User: What surface does this minibinder cover on its target, an ArsR family transcriptional regulator from Pseudomonas?

Target: MPLDLDEIIKALSHPVRRDILHWLKDPAVEFPDQYHSTEHGVCAGQIDQRCGLSQSTVSAHLATLQRAGLVSSQKIGQWHFFQRNEATIQAFLTQMSEEL

Starting binder: ELRKAFHELFEAMLNGKPLEEIQEKMAEALLQDRPFTEYFLQGFPPPANGNPEGGYSKEEMEEFMRRVEEILERKRRARQ

In silico complex, binder last:
């Protein structure tokens, strides 16, 4: 399916969501207290702590990023781990370079 | 010019650069083509509309754009 440019632009407009994307570039550095390996991403609780925002607020930000395709999640046990979706990010930047 | 400005703007956003850098890149895009940039970025920054997850507060949005306009004016003067 083609990229949803409107969803991506909306997702990037909020500073908290941009911070989350930045931190997920190097999760081992940015989330050193995570007990499980960051190989599969960062669990939501670590993101909550880093943001200093309520669980419900951060969950909504993650959902917005996921809806735009900018992050993906996987469930390992009862835990959800989040990663940047580099394929979508690269496709978006490529599309910006080609269509303007 | 315009294509480069947009690529730099979105790259900065995706890498979580400081707000001042994003404002600088947005001002550069406006300098290149204001009507197109305003149309293309319609809804950015989005209004909160009472939804804190959806965007900036009214005050934050107004301050964000005030800063962008200041940077744009400096760029226009520097090109004269």
């Amino acid at each position: 399916m083609p990229l949803d440019l409107d969803e991506i632009i909306k997702a990037l407009s909020h500073p908290v969501r941009r911070d989350i994307l930045h931190w997920l570039k190097d999760p081992a550095v940015e989330f050193p207290d995570q007990y499980h390996s960051t190989e599969h991403g960062v669990c939501a609780g670590q993101i909550d702590q880093r943001c200093g925002l309520s669980q419900s607020t951060v969950s909504a930000h993650l959902a917005t990023l996921q809806r735009a395709g900018l992050v993906s999640s996987q469930k390992i046990g009862q835990w959800h781990f989040f990663q940047r979706n580099e394929a979508t990010i690269q496709a978006f930047l490529t599309q910006m370079s080609e269509e303007l | 010019e315009l294509r480069k400005a947009f690529h730099e703007l979105f790259e900065a956003m995706l890498n979580g650069k400081p707000l001042e850098e994003i404002q600088e890149k947005m001002a550069e895009a406006l300098l290149q083509d204001r009507p197109f940039t305003e149309y293309f970025l319609q809804g950015f920054p989005p209004p909160a509309n009472g939804n804190p997850e959806g965007g900036y507060s009214k005050e934050e949005m107004e301050e964000f754009m005030r800063r962008v306009e200041e940077i744009l004016e400096r760029k226009r003067r520097a090109r004269q």

Model: It covers a hydrophobic patch formed by target I9, L12, I89, F92, L93, M96 and L100, with a polar border that includes S13, R18, K25 and S97. All structures and outcomes here are computed predictions, not measurements.

User: Suppose Q23E and F40E enter the binder. Q23, in helix 2, has no steady target contact; F40, in helix 3, rests against target I9 and M96. What happens to binding?

Model: It is predicted to weaken greatly, with no reliable bound arrangement. A charge facing hydrophobic side chains is the likely problem, though the swaps are not separated.

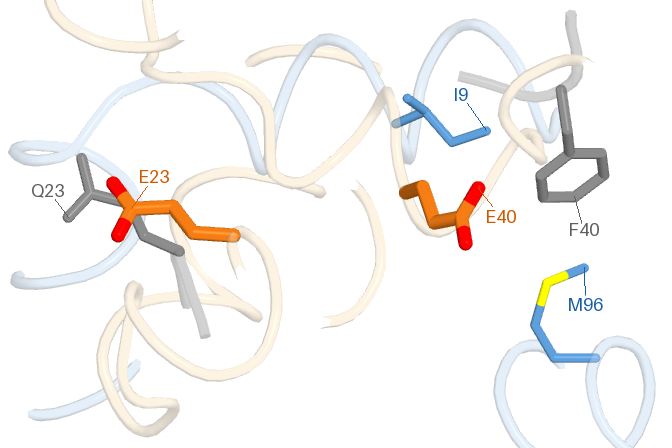
F40E and Q23E overlaid on the earlier pose near target I9 and M96, with old side chains gray, new ones orange and target residues blue. Dashes in these pictures mark polar contacts in a single prediction; some don't hold up in repeat predictions, and the text doesn't count them.

User: Binder F36, in helix 3, touches target L100, and loop residue E53 touches target A60 and H61. Is binding better or worse after F36W and E53N?

Model: Much worse, by prediction, and the candidate cannot be placed with confidence. Tryptophan may be too bulky beside target L100, but the loop swap could also contribute.

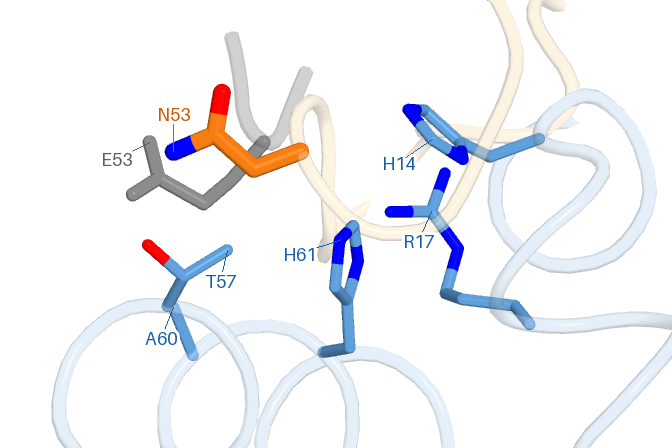
E53N overlaid on the earlier pose near target T57, A60 and H61.

User: In binder helix 1, R3 meets target S97 and L100, while F10 sits against target I9, F92 and M96. Is R3L with F10L an upgrade?

Model: No, a large predicted downgrade, without a dependable pose. Leucine can supply neither arginine's hydrogen bond to the target S97 backbone nor phenylalanine's broad ring, and either loss might matter.

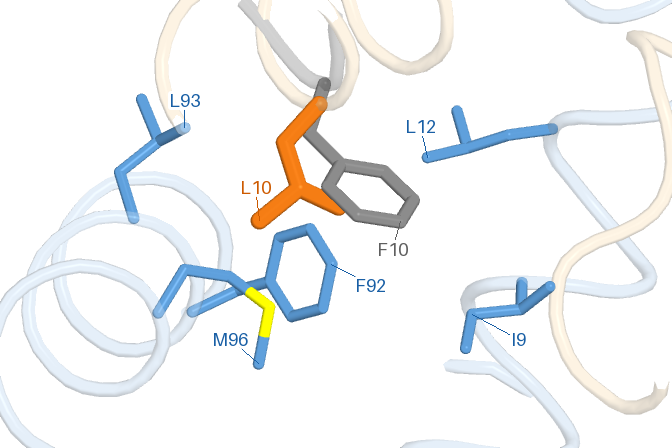
F10L overlaid on the earlier pose near target I9, F92 and M96.

User: Is binding diminished by R3Y and E53K, which replace the binder's arginine beside target S97 and its glutamate beside target H61?

Model: Yes, predicted binding is sharply diminished. No clear placement emerges, so contacts cannot show whether losing arginine or reversing the loop residue's charge matters more.

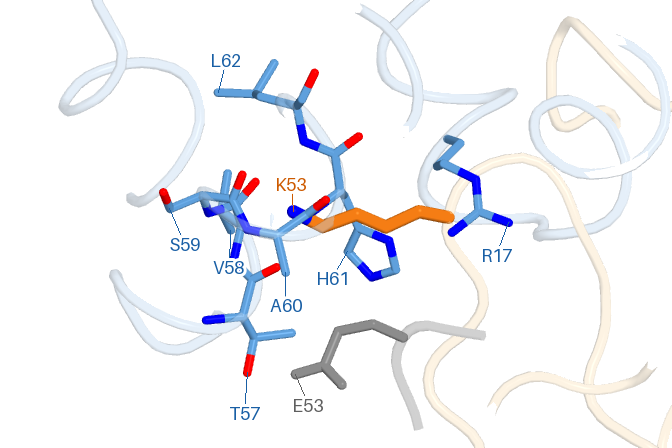
E53K overlaid on the earlier pose near target R17, A60 and H61.

User: Imagine a candidate differing from the running best only by N15Q. This helix 1 asparagine hydrogen-bonds to target K25 and, through its backbone, to target H22. How does affinity compare?

Model: Expected affinity is far lower, and the binding position becomes uncertain. Glutamine keeps the amide but adds a carbon, suggesting that side-chain reach matters at this polar edge.

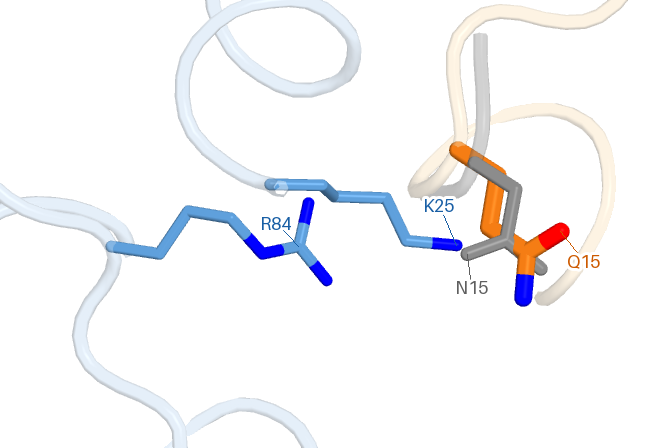
N15Q overlaid on the earlier pose near target K25 and R84.

User: Suppose the binder takes F10I and F44Y. F10 lies on the hydrophobic patch, and loop residue F44 touches target I9 and S13. What happens?

Model: Modelled binding weakens severely, leaving no trustworthy pose. Isoleucine may cover the patch poorly, or tyrosine's hydroxyl may be hard to accommodate.

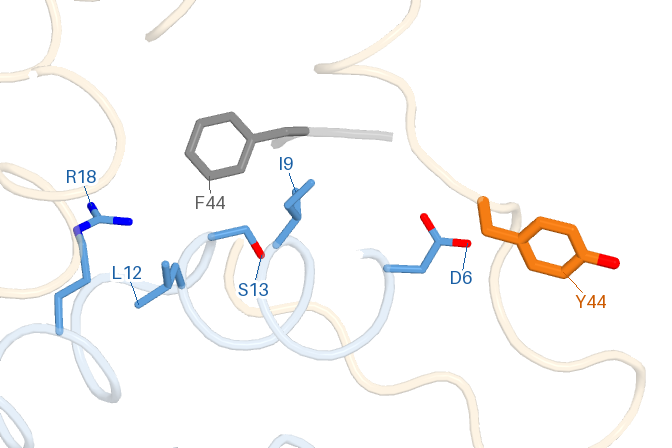
F44Y overlaid on the earlier pose near target I9, L12 and S13.

User: Is binding better or worse with F10P and E53N, replacing the binder's ring against target F92 and its glutamate against target A60?

Model: Far worse in the prediction, with no settled placement. Proline lacks the backbone hydrogen a helix needs, so it plausibly distorts helix 1, although E53N may share the blame.

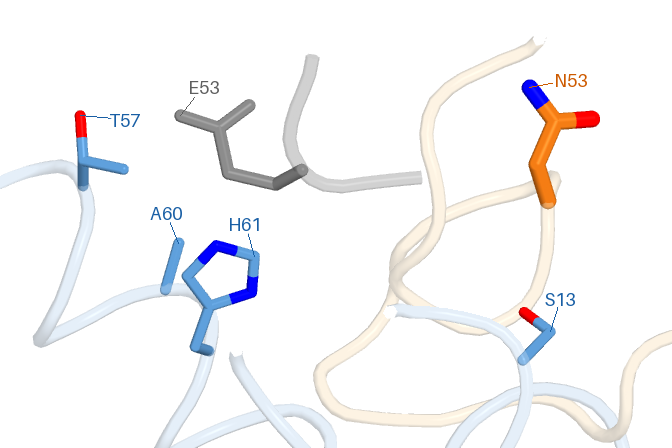
E53N overlaid on the earlier pose near target S13, A60 and H61.

User: In binder helix 1, F6 touches target L100 and H7 touches target L93. Is F6N with H7R an upgrade?

Model: Yes, a predicted upgrade, and it becomes the running best. N6 only grazes target M96, but R7 lies along target L93 and S97 and hydrogen-bonds to the L93 backbone. Binder E11, L14 and N15 gain packing against target L93, L70 and K25 respectively, while binder R3, P46 and E53 lose it against target L100, S13 and A60. Arginine's long stem and polar tip probably suit the patch's edge, though neither swap is isolated.

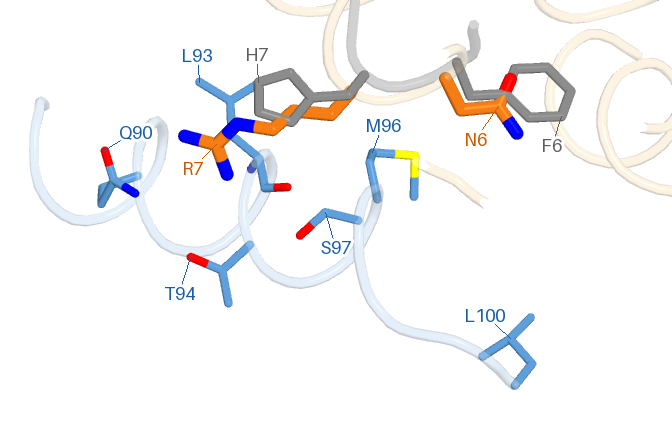
H7R and F6N near target L93, M96, S97 and L100.

User: Binder L14, in helix 1, nestles among target L12, L70, I89, F92 and L93, its backbone bonding to target R84. I22, in binder helix 2, touches target R18. Do L14V and I22E diminish binding?

Model: Yes, heavily, according to the prediction, and no convincing complex forms. Valine may be too short for that hydrophobic pocket, and any attraction between glutamate and target R18 apparently fails to compensate.

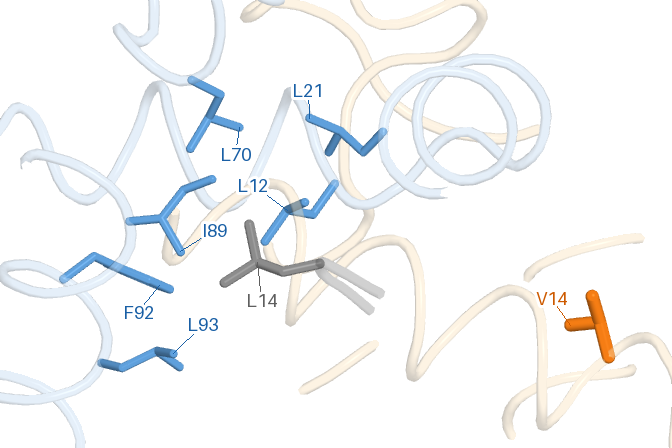
L14V overlaid on the earlier pose near target L12, L70, I89 and F92.

User: Imagine the running best with only F40L and P45N added. F40 currently touches target I9, M96 and L100; loop residue P45 has no steady partner. How does affinity compare?

Model: Predicted affinity is higher, and both swaps carry forward. L40 rests on target M96, while N45 makes no lasting contact. A smaller hydrophobic residue seems sufficient here, but the contacts do not explain the gain.

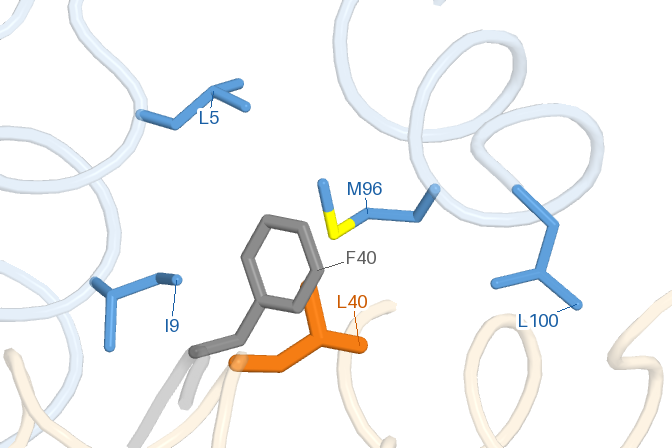
F40L near target I9, M96 and L100.

User: Suppose F44M replaces the binder's loop phenylalanine against target I9 and S13. What happens to binding?

Model: It is expected to weaken. M44 touches the same residues, and binder R7 trades packing for a hydrogen bond at target S97. A flat, rigid ring may fit this spot better than flexible methionine.

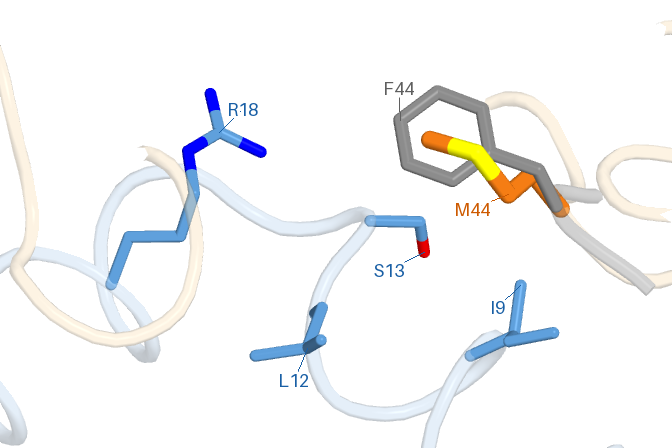
F44M near target I9, L12 and S13.

User: Binder L14 occupies the pocket around target F92, and loop residue P52 just brushes target T57 and H61. Is binding better or worse after L14K and P52A?

Model: Much worse, as modelled, with the pose unresolved. Burying lysine's charge is probably costly, though removing proline could also loosen the loop.

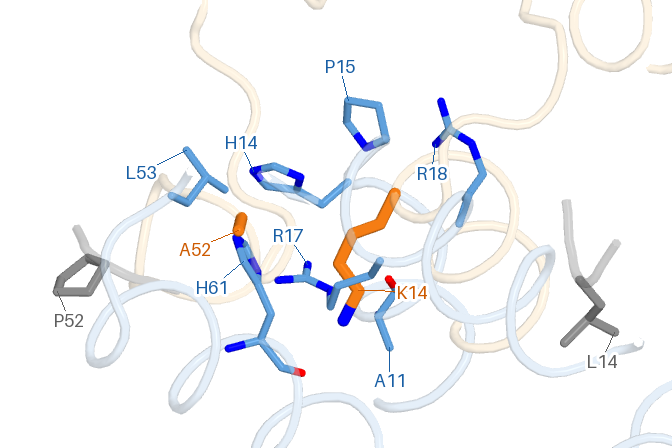
L14K and P52A overlaid on the earlier pose, with target H14, R18 and H61.

User: The backbone of binder loop residue G54 hydrogen-bonds to target H14. Is G54Q an upgrade?

Model: No, more of a predicted sidegrade, so the running best stays. Q54 loses that bond and only skims target H14 and R17. There seems to be room for a side chain, but glutamine finds no firm partner.

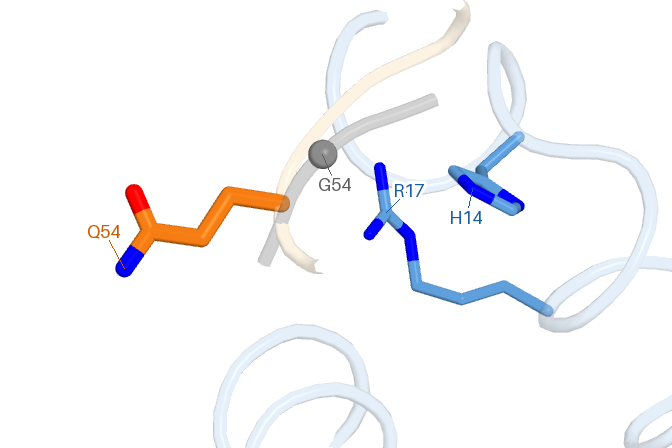
G54Q near target H14 and R17.

User: Binder R3 leans on target S97, and binder L40 on target M96. Is binding diminished with R3E and L40A?

Model: Yes, computed binding is greatly diminished. E3 still meets target S97, whereas A40 scarcely reaches target I9 and leaves M96. Alanine probably leaves a gap in the hydrophobic packing, although the charge reversal may hurt too.

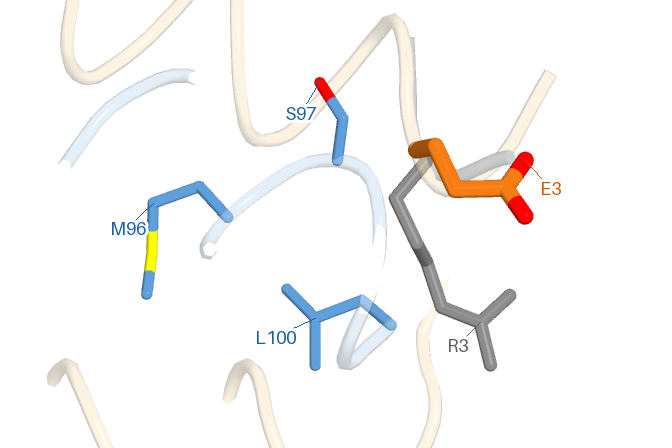
R3E near target M96, S97 and L100.

User: Imagine changing the running best only by L2M, at a helix 1 position with no steady target contact. How does affinity compare?

Model: Predicted affinity is roughly unchanged, and the swap is not kept. M2 also lacks a steady partner, which probably explains the tolerance. Elsewhere, binder R7 exchanges packing for a hydrogen bond at target S97, and binder G54 loses its bond to target H14.

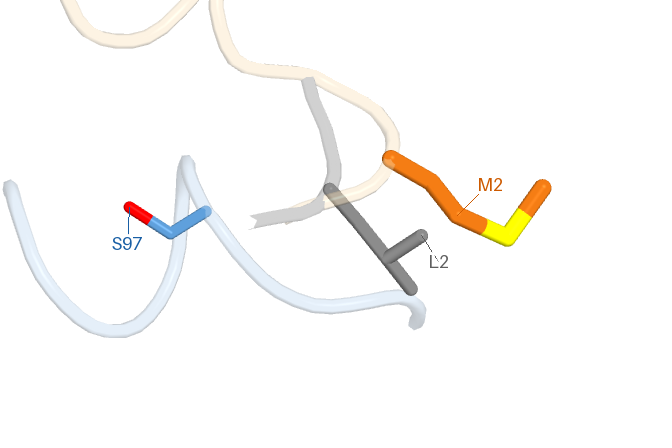
L2M shown with target S97.

User: Suppose the binder takes N15Y and G43H. N15 bonds to target H22 and K25, and loop residue G43 lightly touches target K10. What happens?

Model: Binding is predicted to weaken greatly. Y15 keeps the backbone bond to target H22, lies against K25 and R84 and bonds to Q90, but loses the K25 hydrogen bond. H43 touches and hydrogen-bonds to target D6. New contacts evidently need not mean a better fit. Together with N15Q, this suggests that short asparagine suits the site, though G43H may contribute.

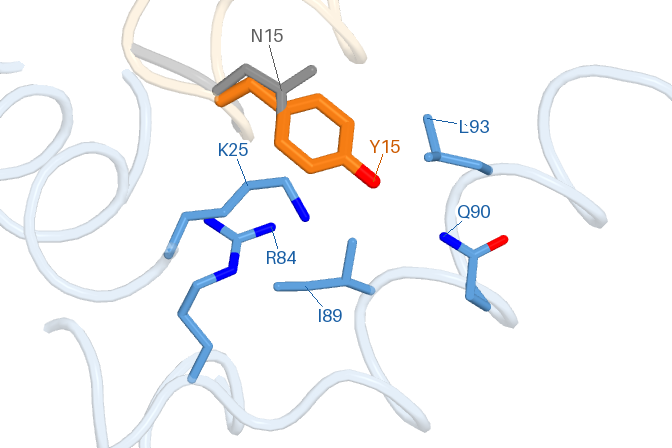
N15Y near target K25, R84 and Q90.

User: Binder F10 covers target I9, F92 and M96, while binder F36 meets target L100. Is binding better or worse after F10L and F36K?

Model: Far worse, the prediction indicates. L10 touches target F92, L93 and M96 but not I9; K36 stays against target L100 and bonds to the M96 backbone. Binder F44 gains target R18, while binder L14, I22 and G54 lose their links to target L70, R18 and H14 respectively. Losing the F10 ring may shift the whole interface, but lysine's part cannot be separated.

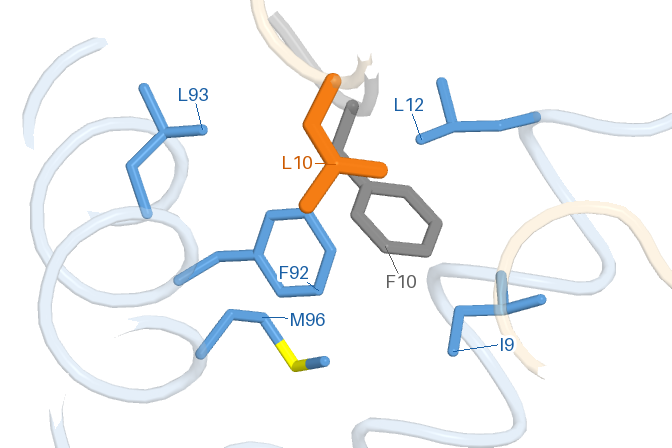
F10L near target I9, F92, L93 and M96.

User: Is G54S with M61H an upgrade? Binder G54 has its backbone bond to target H14, and binder M61, in helix 4, has no steady target contact.

Model: Yes, a modelled upgrade, and the new running best. S54 makes backbone hydrogen bonds to target H14 and H61, plus a side-chain bond to H14. Binder Y56 gains packing against target H14, and binder R7 bonds to target S97. The binder's own H61 finds no lasting partner. Serine's short hydroxyl plausibly fits where glutamine overreaches, though M61H could help indirectly.

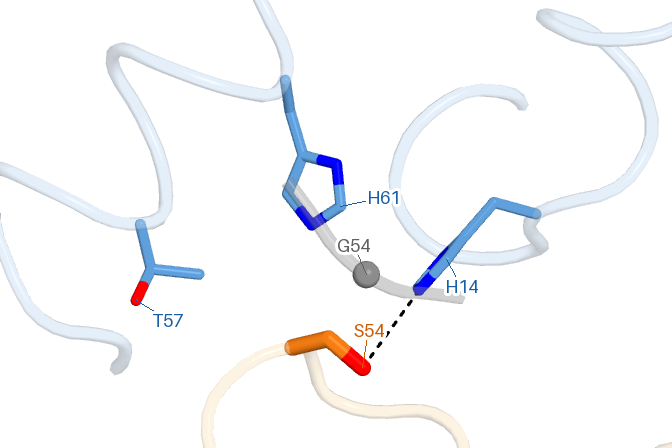
G54S near target H14, T57 and H61, with the old binder overlaid on the new pose.

User: Is binding diminished by F36L, which replaces the binder's helix 3 ring against target L100?

Model: No, predicted binding is enhanced, and the swap is kept. L36 still touches target L100, and binder F44 gains target L12. A compact hydrophobic side chain may let the neighboring surfaces settle together more closely.

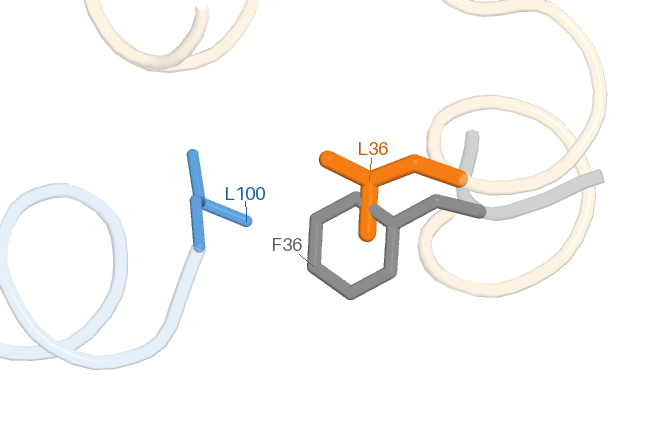
F36L beside target L100.

User: Which candidate is best overall?

Model: The one carrying F6N, H7R, F36L, F40L, P45N, G54S and M61H. It is predicted to bind far better than the starting binder, with a confidently modelled interface.

Final binder: ELRKANRELFEAMLNGKPLEEIQEKMAEALLQDRPLTEYLLQGFNPPANGNPESGYSKEEHEEFMRRVEEILERKRRARQ

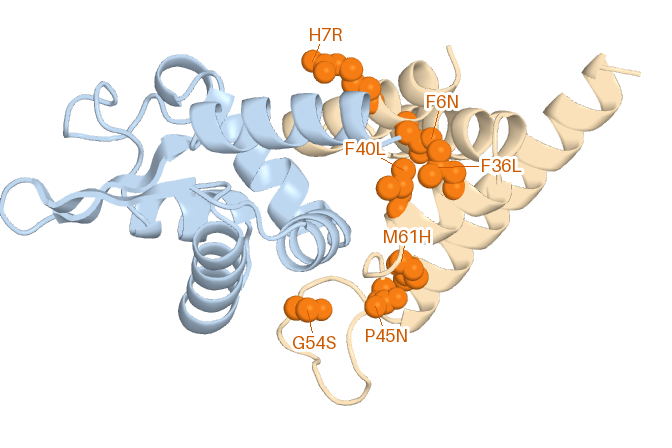
The whole final complex, with the target pale blue, the binder pale orange and side chains that differ from the start as orange spheres.

User: What does this target want from a binder?

Model: The predictions favor a hydrophobic center on binder helix 1, with phenylalanine at 10 spanning target I9, F92 and M96, and leucine at 14 filling the neighboring pocket. Leucines at binder 36 and 40 suit target M96 and L100, and phenylalanine is preferred to methionine at binder 44.

Around that center, they favor polar side chains of suitable reach: arginines at binder 3 and 7 near target S97, asparagine at 15 for target K25, and serine at 54 beside target H14.

They disfavor charges at binder 14, 36 or 40, replacing the ring at 10, shrinking 14 to valine or 40 to alanine, and enlarging 15 or 36. The preferences for binder N15, L36 and F44 rest on single swaps; the others come from paired swaps and are less certain.